# Variants of a minibinder against HypA

The target was the bacterial hydrogenase maturation factor HypA.

Target sequence: MHELGLVFEVLNRVKGAVEENQIEPQQVAAVVLDVGEASTVVPKYMKECWPAAVDRTEYEHVDLKINELTAVVECKQCGNLYEYLNNDRKCPKCGCEKAALVTGKEFQLKEILLYDD

Starting binder sequence: QRLEMKAKIRDRDDEFEVEAELSAKTGREKAQARSKSGKSDVQAVVEREMESSENEFEVLLKIDGEIKRWNIRAPAREVPEKQ

In silico complex, binder last:
């Protein structure tokens, strides 16, 4: 599954950041990702695959949190910015269905949350 | 339940007052912005990052046809749902 490889990549990024900042893996509480709804990444599958990536590692306790970010588009007819899926893929100002993507393809490690001790 | 946020964003020699009313469930809904100088036409889209540790918002401003993006921290207040 595509997301299985992605969760291993995320964990590798987390391990690098943890080592670089001299953090003990047991201090990590959660990993937060930004995932845009216009990306190829499915948050549900990422969360389903996460246990397989962390199983039998020092990160087995770590939660995966995902900010699901909307796809925002610019209407090609009138230039209006709008949330694509929330408006049934139609410009709410002029009704045109032709739009260019402005944002919504995110897939990035946003932050690593630590326990507060 | 809804969240209300207000912020000021500087771009070049102007300042933009951004206001948003967002669903606490999804972090999205309505936003608007106003040029303080009154010289620029501006539109805003605002989205809260629901899983981040701070009140962080993604703000897109379209200023006289040019689109720019900010990630900001701003205080947010919970407001009652509209009936």
């Amino acid at each position: 599954m595509h997301e299985l490889g992605l969760v291993f990549e995320v964990l590798n990024r987390v391990k690098g950041a943890v080592e670089e900042n001299q953090i003990e893996p047991q201090q990590v509480a959660a990993v937060v990702l930004d995932v845009g709804e216009a990306s190829t990444v499915v948050p549900k599958y990422m969360k389903e695959c996460w246990p397989a990536a962390v199983d039998r590692t020092e990160y087995e306790h770590v939660d995966l949190k995902i900010n699901e970010l909307t796809a925002v588009v610019e209407c090609k007819q009138c230039g209006n910015l709008y949330e694509y899926l929330n408006n049934d893929r139609k410009c709410p100002k002029c009704g045109c269905e032709k739009a260019a993507l402005v944002t919504g393809k995110e897939f990035q490690l946003k932050e690593i949350l630590l326990y507060d001790d | 339940q809804r969240l209300e946020m207000k912020a000021k964003i500087r771009d070049r020699d102007d300042e933009f007052e951004v206001e948003a009313e967002l669903s606490a469930k999804t972090g999205r809904e309505k936003a608007q912005a106003r040029s303080k100088s009154g010289k620029s036409d501006v539109q805003a889209v605002v989205e809260r990052e629901m899983e981040s540790s701070e009140n962080e918002f993604e703000v897109l401003l379209k200023i006289d046809g040019e689109i720019k993006r900010w990630n900001i921290r701003a205080p947010a207040r919970e407001v009652p749902e509209k009936q």

All structures and outcomes here were computed by structure prediction, and none was measured in an experiment.

## The binder loops around positions 28 and 50

Round 1 replaced R with N at binder loop position 28, and predicted binding was essentially unchanged. The arginine had rested against target T70 and E83, whereas the shorter asparagine only grazed E83, and binder K62 lost contact with target L81. That packing apparently mattered little, and the starting design remained the template.

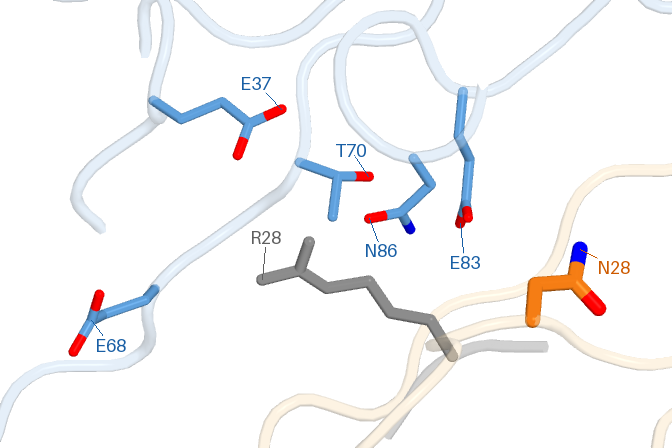
R to N at position 28, with the old side chain gray, the new one orange and target residues, including T70 and E83, blue. Throughout, dashed lines are the polar contacts of just the one model drawn; the description keeps to bonds found in a majority of the models.

In round 2, E to F at loop position 51 reduced predicted binding. The glutamate had lain along target K65, I66 and N67, forming a salt bridge with K65 while its backbone hydrogen-bonded to N67. Phenylalanine touched target V32, K65 and N67 but made neither polar interaction, so the ring seemed a poor trade for them.

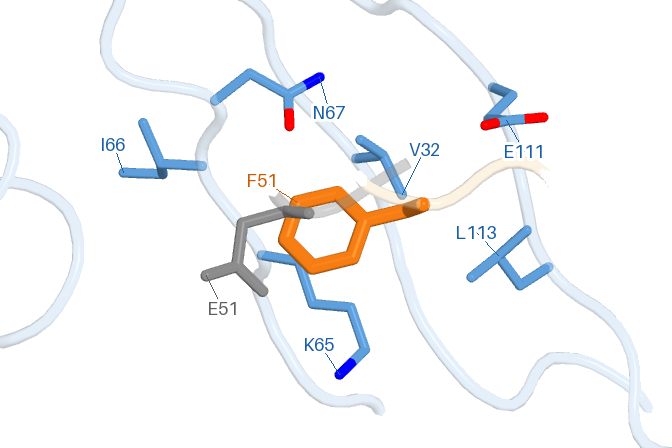
E to F at position 51, beside target V32, K65, I66 and N67.

Round 3 tried E to W at position 51 and gave a large predicted loss. The complex could not be modelled reliably, leaving no new contacts to inspect. Tryptophan could not have supplied the charge that paired with target K65, which probably contributed.

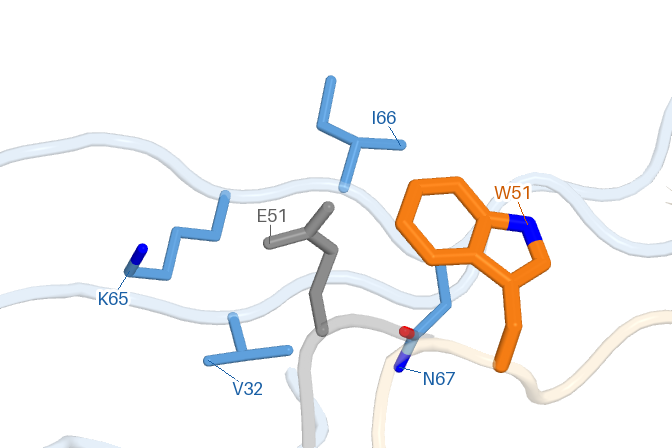
E to W at position 51, laid onto the template's pose near target V32, K65, I66 and N67.

With E to P at position 51, the round 4 variant was predicted to bind worse. Proline touched only target V32, giving up the salt bridge to K65 and the backbone hydrogen bond to N67. A new hydrogen bond from the backbone of binder R28 to target T70 evidently did not compensate, and E51 stayed.

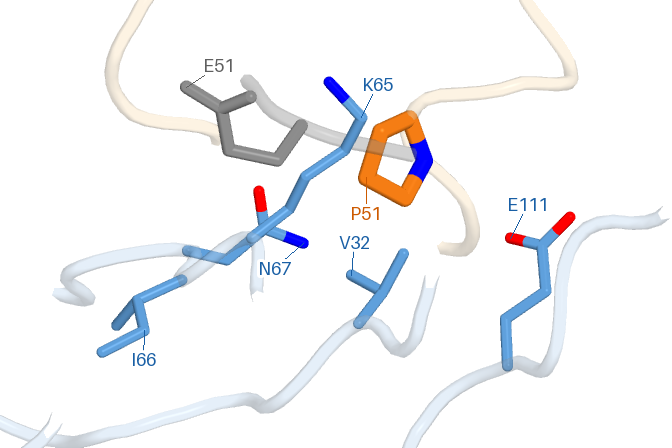
E to P at position 51, with target V32, K65, I66 and N67.

Round 5, M to P at loop position 50, sharply reduced predicted binding. The methionine's contact had been a hydrogen bond from its backbone to target N67, and the variant had no trustworthy placement. Proline lacks an amide hydrogen and restricts backbone angles, so it may have kept the loop from lining up with the target strand.

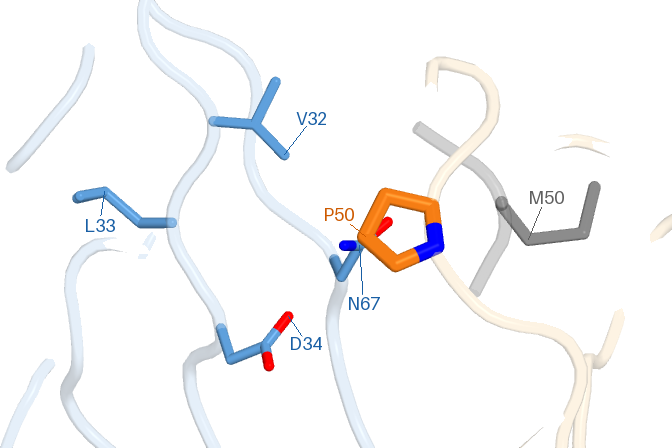
M to P at position 50, superimposed on the template's pose by target V32, L33, D34 and N67.

Round 6 changed E to L at loop position 49 and produced a predicted gain. The glutamate had formed a salt bridge with target K110, but it also sat close to the negatively charged target D34. Leucine instead packed against target N67 and L69. Relief of that repulsion, together with the new packing, probably outweighed the lost bridge. This variant became the template.

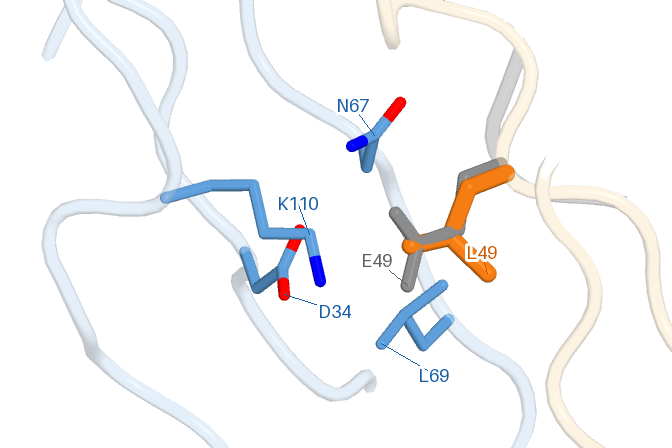
E to L at position 49, among target D34, N67, L69 and K110.

## The binder strands and the loop at position 49

In round 7, I to Y at position 67, on strand 6, was predicted to weaken binding greatly. The isoleucine had nestled against target E74, L81 and V102, a largely hydrophobic patch. No dependable pose emerged with tyrosine, whose longer, hydroxyl-tipped side chain may not have fitted there.

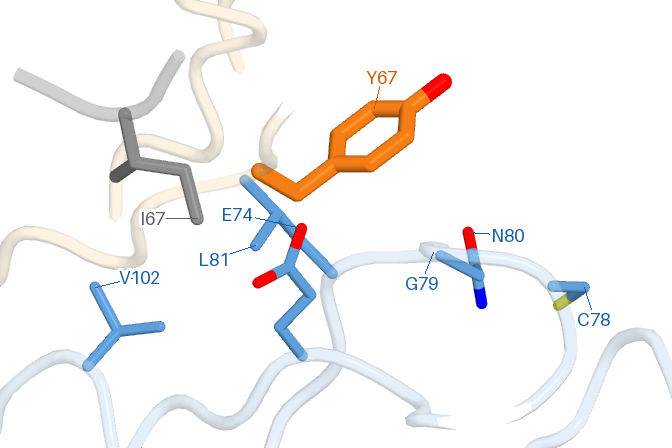
I to Y at position 67, overlaid on the template's pose near target E74, L81 and V102.

Round 8 took L to W at position 49, for a large predicted loss. Leucine had fitted against target N67 and L69, but with tryptophan the binder's placement became uncertain. Hydrophobicity alone therefore seemed insufficient, and the site probably had room only for a moderate side chain. The template kept L49.

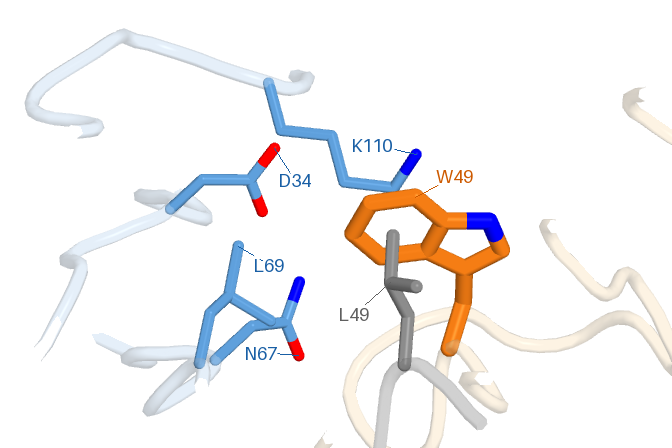
L to W at position 49, with target D34, N67, L69 and K110.

Predicted binding fell steeply in round 9, with Q to L at position 43 on strand 4. The glutamine had hydrogen-bonded to target N80 and the backbone of L81, while also leaning on L81. Leucine is similar in size but its side chain cannot make those bonds, a plausible reason why no convincing complex was found.

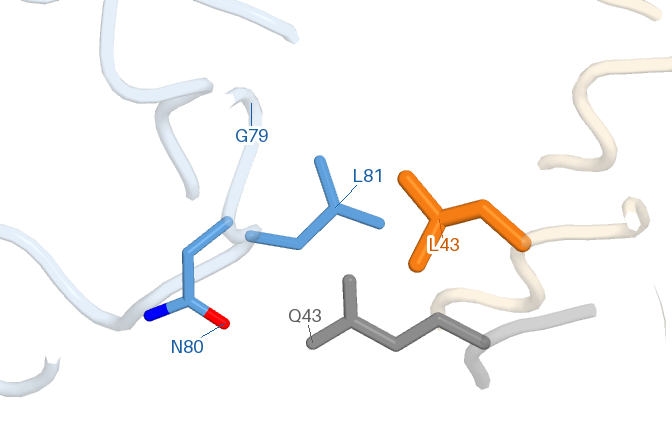
Q to L at position 43, placed on the template's pose beside target G79, N80 and L81.

Round 10 replaced E with Q at position 47, also on strand 4, and predicted binding improved. Both residues lay against target L69 and T70 and hydrogen-bonded to the T70 backbone, so the contacts did not explain the difference. A neutral amide may simply have been easier to bury near an acidic part of the target. Q47 joined L49 in the template.

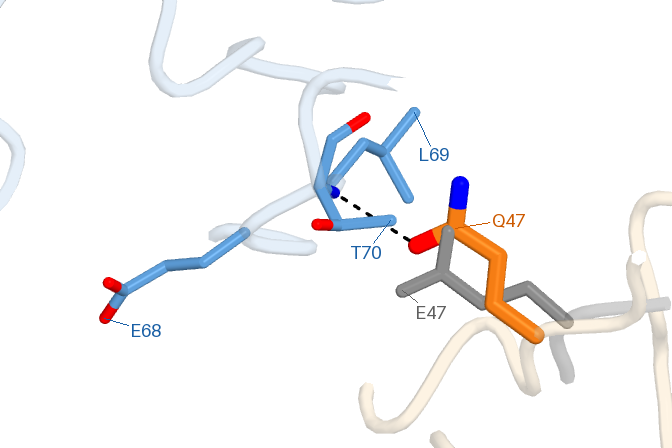
E to Q at position 47, alongside target E68, L69 and T70.

The round 11 variant, K to N at position 62 on strand 5, was predicted to bind far worse. Lysine had formed a salt bridge with target E74 and a hydrogen bond to the backbone of target G79. The variant could not be positioned with confidence, and the short, neutral asparagine presumably lacked the reach and charge for those partners.

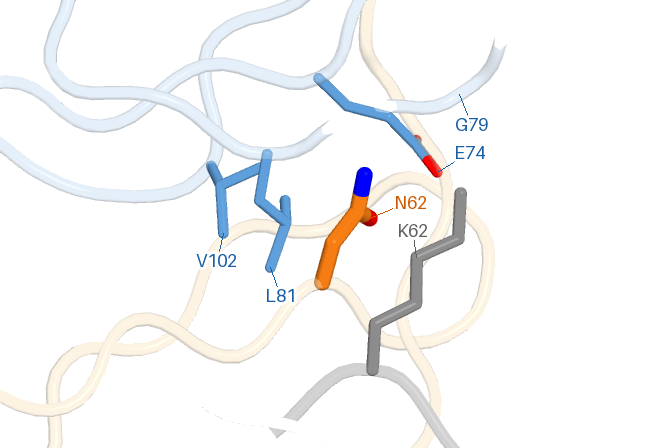
K to N at position 62, laid onto the template's pose near target E74, G79, L81 and V102.

Round 12 introduced E to P at position 58, in the same strand, and brought a large predicted loss. The glutamate had sat near target E106, an unfavorable pairing of like charges, yet the variant yielded no reliable complex. Proline probably disrupted the strand enough to overwhelm any benefit from removing the charge.

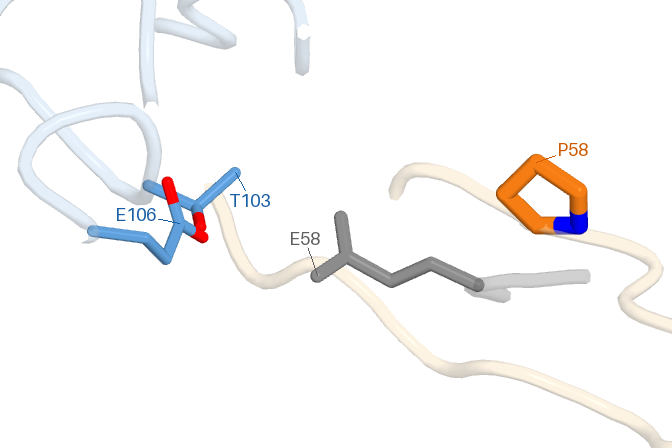
E to P at position 58, superimposed on the template's pose by target T103 and E106.

## Around the target's T70 and V72

In round 13, E to G at loop position 29 was predicted to strengthen binding. The glutamate had only brushed target E83, and glycine made no consistent target contact, but binder Q47 gained a hydrogen bond to the backbone of target E68. The effect was probably indirect, through a more flexible loop or less negative charge near the target. G29 was carried into the template.

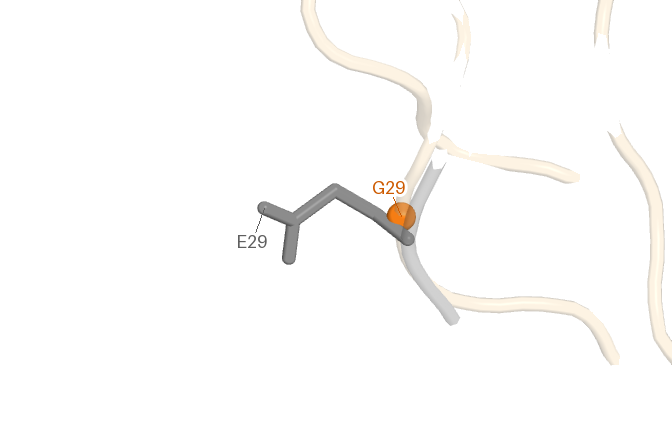
E to G at position 29, with no target residue close enough to be drawn.

Round 14, Q to L at position 47, greatly reduced predicted binding. Glutamine had hydrogen-bonded to the backbones of target E68 and T70. Leucine bonded to T70 through its own backbone and touched target T103, in a shifted pose. Binder L49 came away from target N67 and L69, and binder R28 exchanged its bond to the target E68 backbone for a salt bridge with E83. A polar side chain at position 47 thus seemed to hold the binder in register, and Q47 was retained.

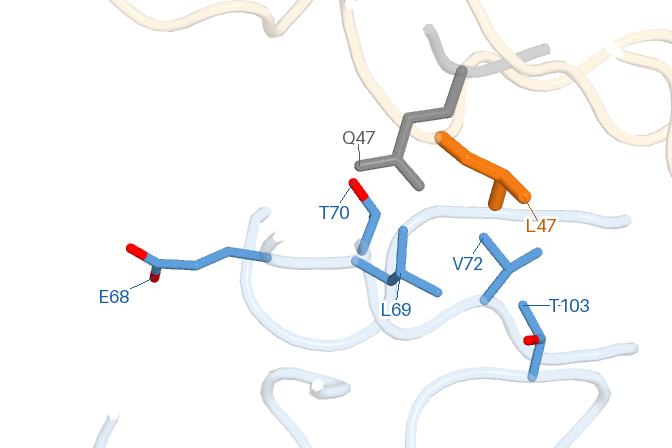
Q to L at position 47, with target E68, L69, T70 and T103.

Round 15 changed L to Y at position 60, on strand 5, leaving predicted binding about the same. Leucine had covered target V72 and V102, while tyrosine kept V72 and both touched and hydrogen-bonded to target T103. Binder V45 gained packing with target Y82, as did binder K62 and I67 with target L81. However, binder Q43 lost its bond to target N80 and its packing with L81, and binder S52 lost its bond to target N67. These changes apparently cancelled out, and L60 stayed.

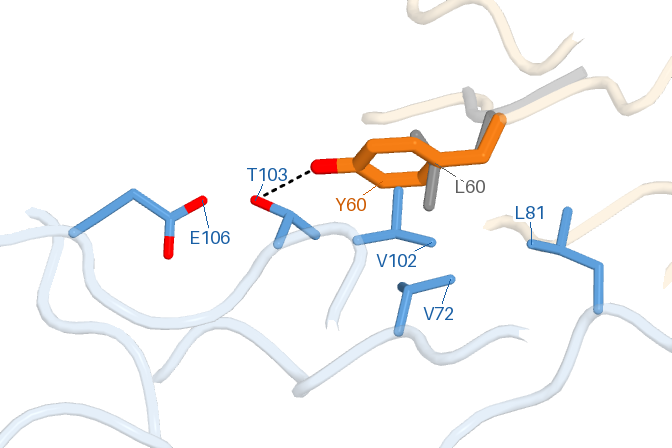
L to Y at position 60, near target V72, V102 and T103.

## The binder loop beside target N67 and E111

Round 16 tested E to L at position 51, and the predicted loss was large. Leucine kept only packing against target N67, without the backbone hydrogen bond or the salt bridge to target K65. Further away, binder R28 and Q47 both lost their bonds to the target E68 backbone, R28 left target T70, and Q47 picked up target T103. Every replacement tried at position 51 removed the carboxylate and fared worse, suggesting that its pairing with K65 helped anchor the loop.

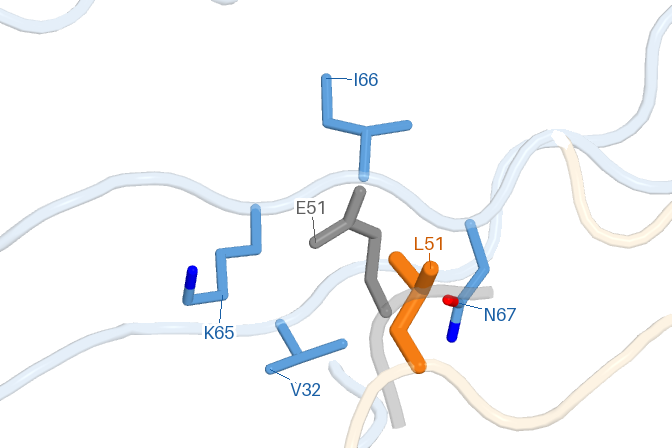
E to L at position 51, beside target V32, K65, I66 and N67.

In round 17, S to T at loop position 53 made no appreciable difference to predicted binding. Serine had hydrogen-bonded to target E111, whereas threonine held no lasting contact. The bonds from binder Q47 to the target E68 backbone and from binder S52 to target N67 also disappeared. The contacts did not explain why this cost so little, and the template kept S53.

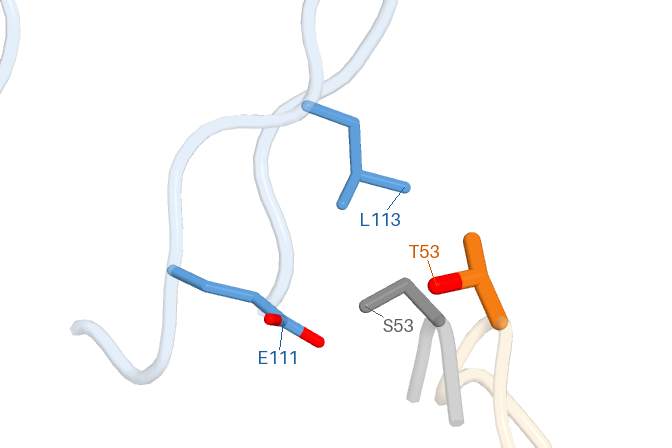
S to T at position 53, with target E111 and L113.

Round 18 replaced M with L at position 50, and predicted binding was effectively unchanged. Leucine preserved the backbone hydrogen bond to target N67. Taken with the proline result, this suggested that the main chain mattered more here than the side chain. M50 remained.

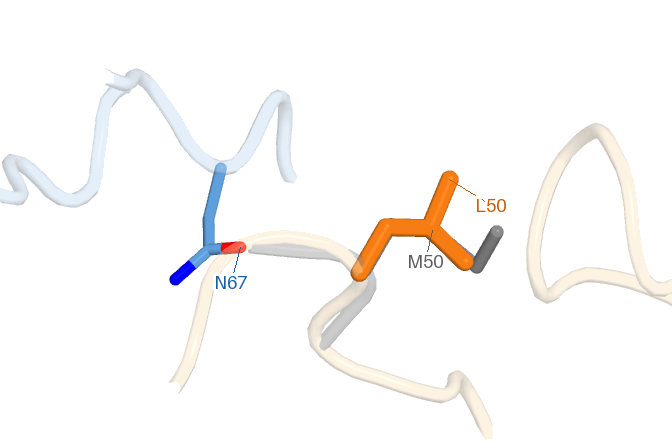
M to L at position 50, next to target N67.

## The whole interface

The best design was the template from round 13, carrying E to G at position 29, E to Q at position 47 and E to L at position 49. It was predicted to bind far better than the start, and its interface was modelled with confidence.

Final binder sequence: QRLEMKAKIRDRDDEFEVEAELSAKTGRGKAQARSKSGKSDVQAVVQRLMESSENEFEVLLKIDGEIKRWNIRAPAREVPEKQ

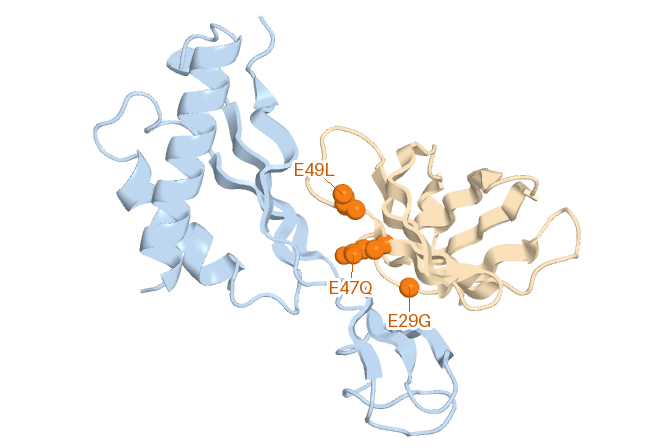
The whole final complex, with the target pale blue, the binder pale orange and the side chains that differ from the start as orange spheres.

The predictions favored a binder with moderately sized hydrophobic side chains against HypA's strands: V45 on target V72 and L81, L49 on target N67 and L69, L60 on target V72 and V102, and I67 on target E74 and V102. Around these they favored polar anchors, with glutamines at binder positions 43 and 47 bonding to the target backbone, binder E51 paired with target K65, and binder K62 paired with target E74. Binder positions 28, 50, 53 and 60 were more forgiving, accepting N, L, T and Y respectively.

Charge was best judged site by site, since predicted binding improved with G29, Q47 and L49 in place of glutamates but fell whenever E51 was replaced. The predictions argued against proline at binder positions 50, 51 and 58, bulky aromatics at 49 and 67, and any exchange of the polar anchors for side chains unable to make the same bonds.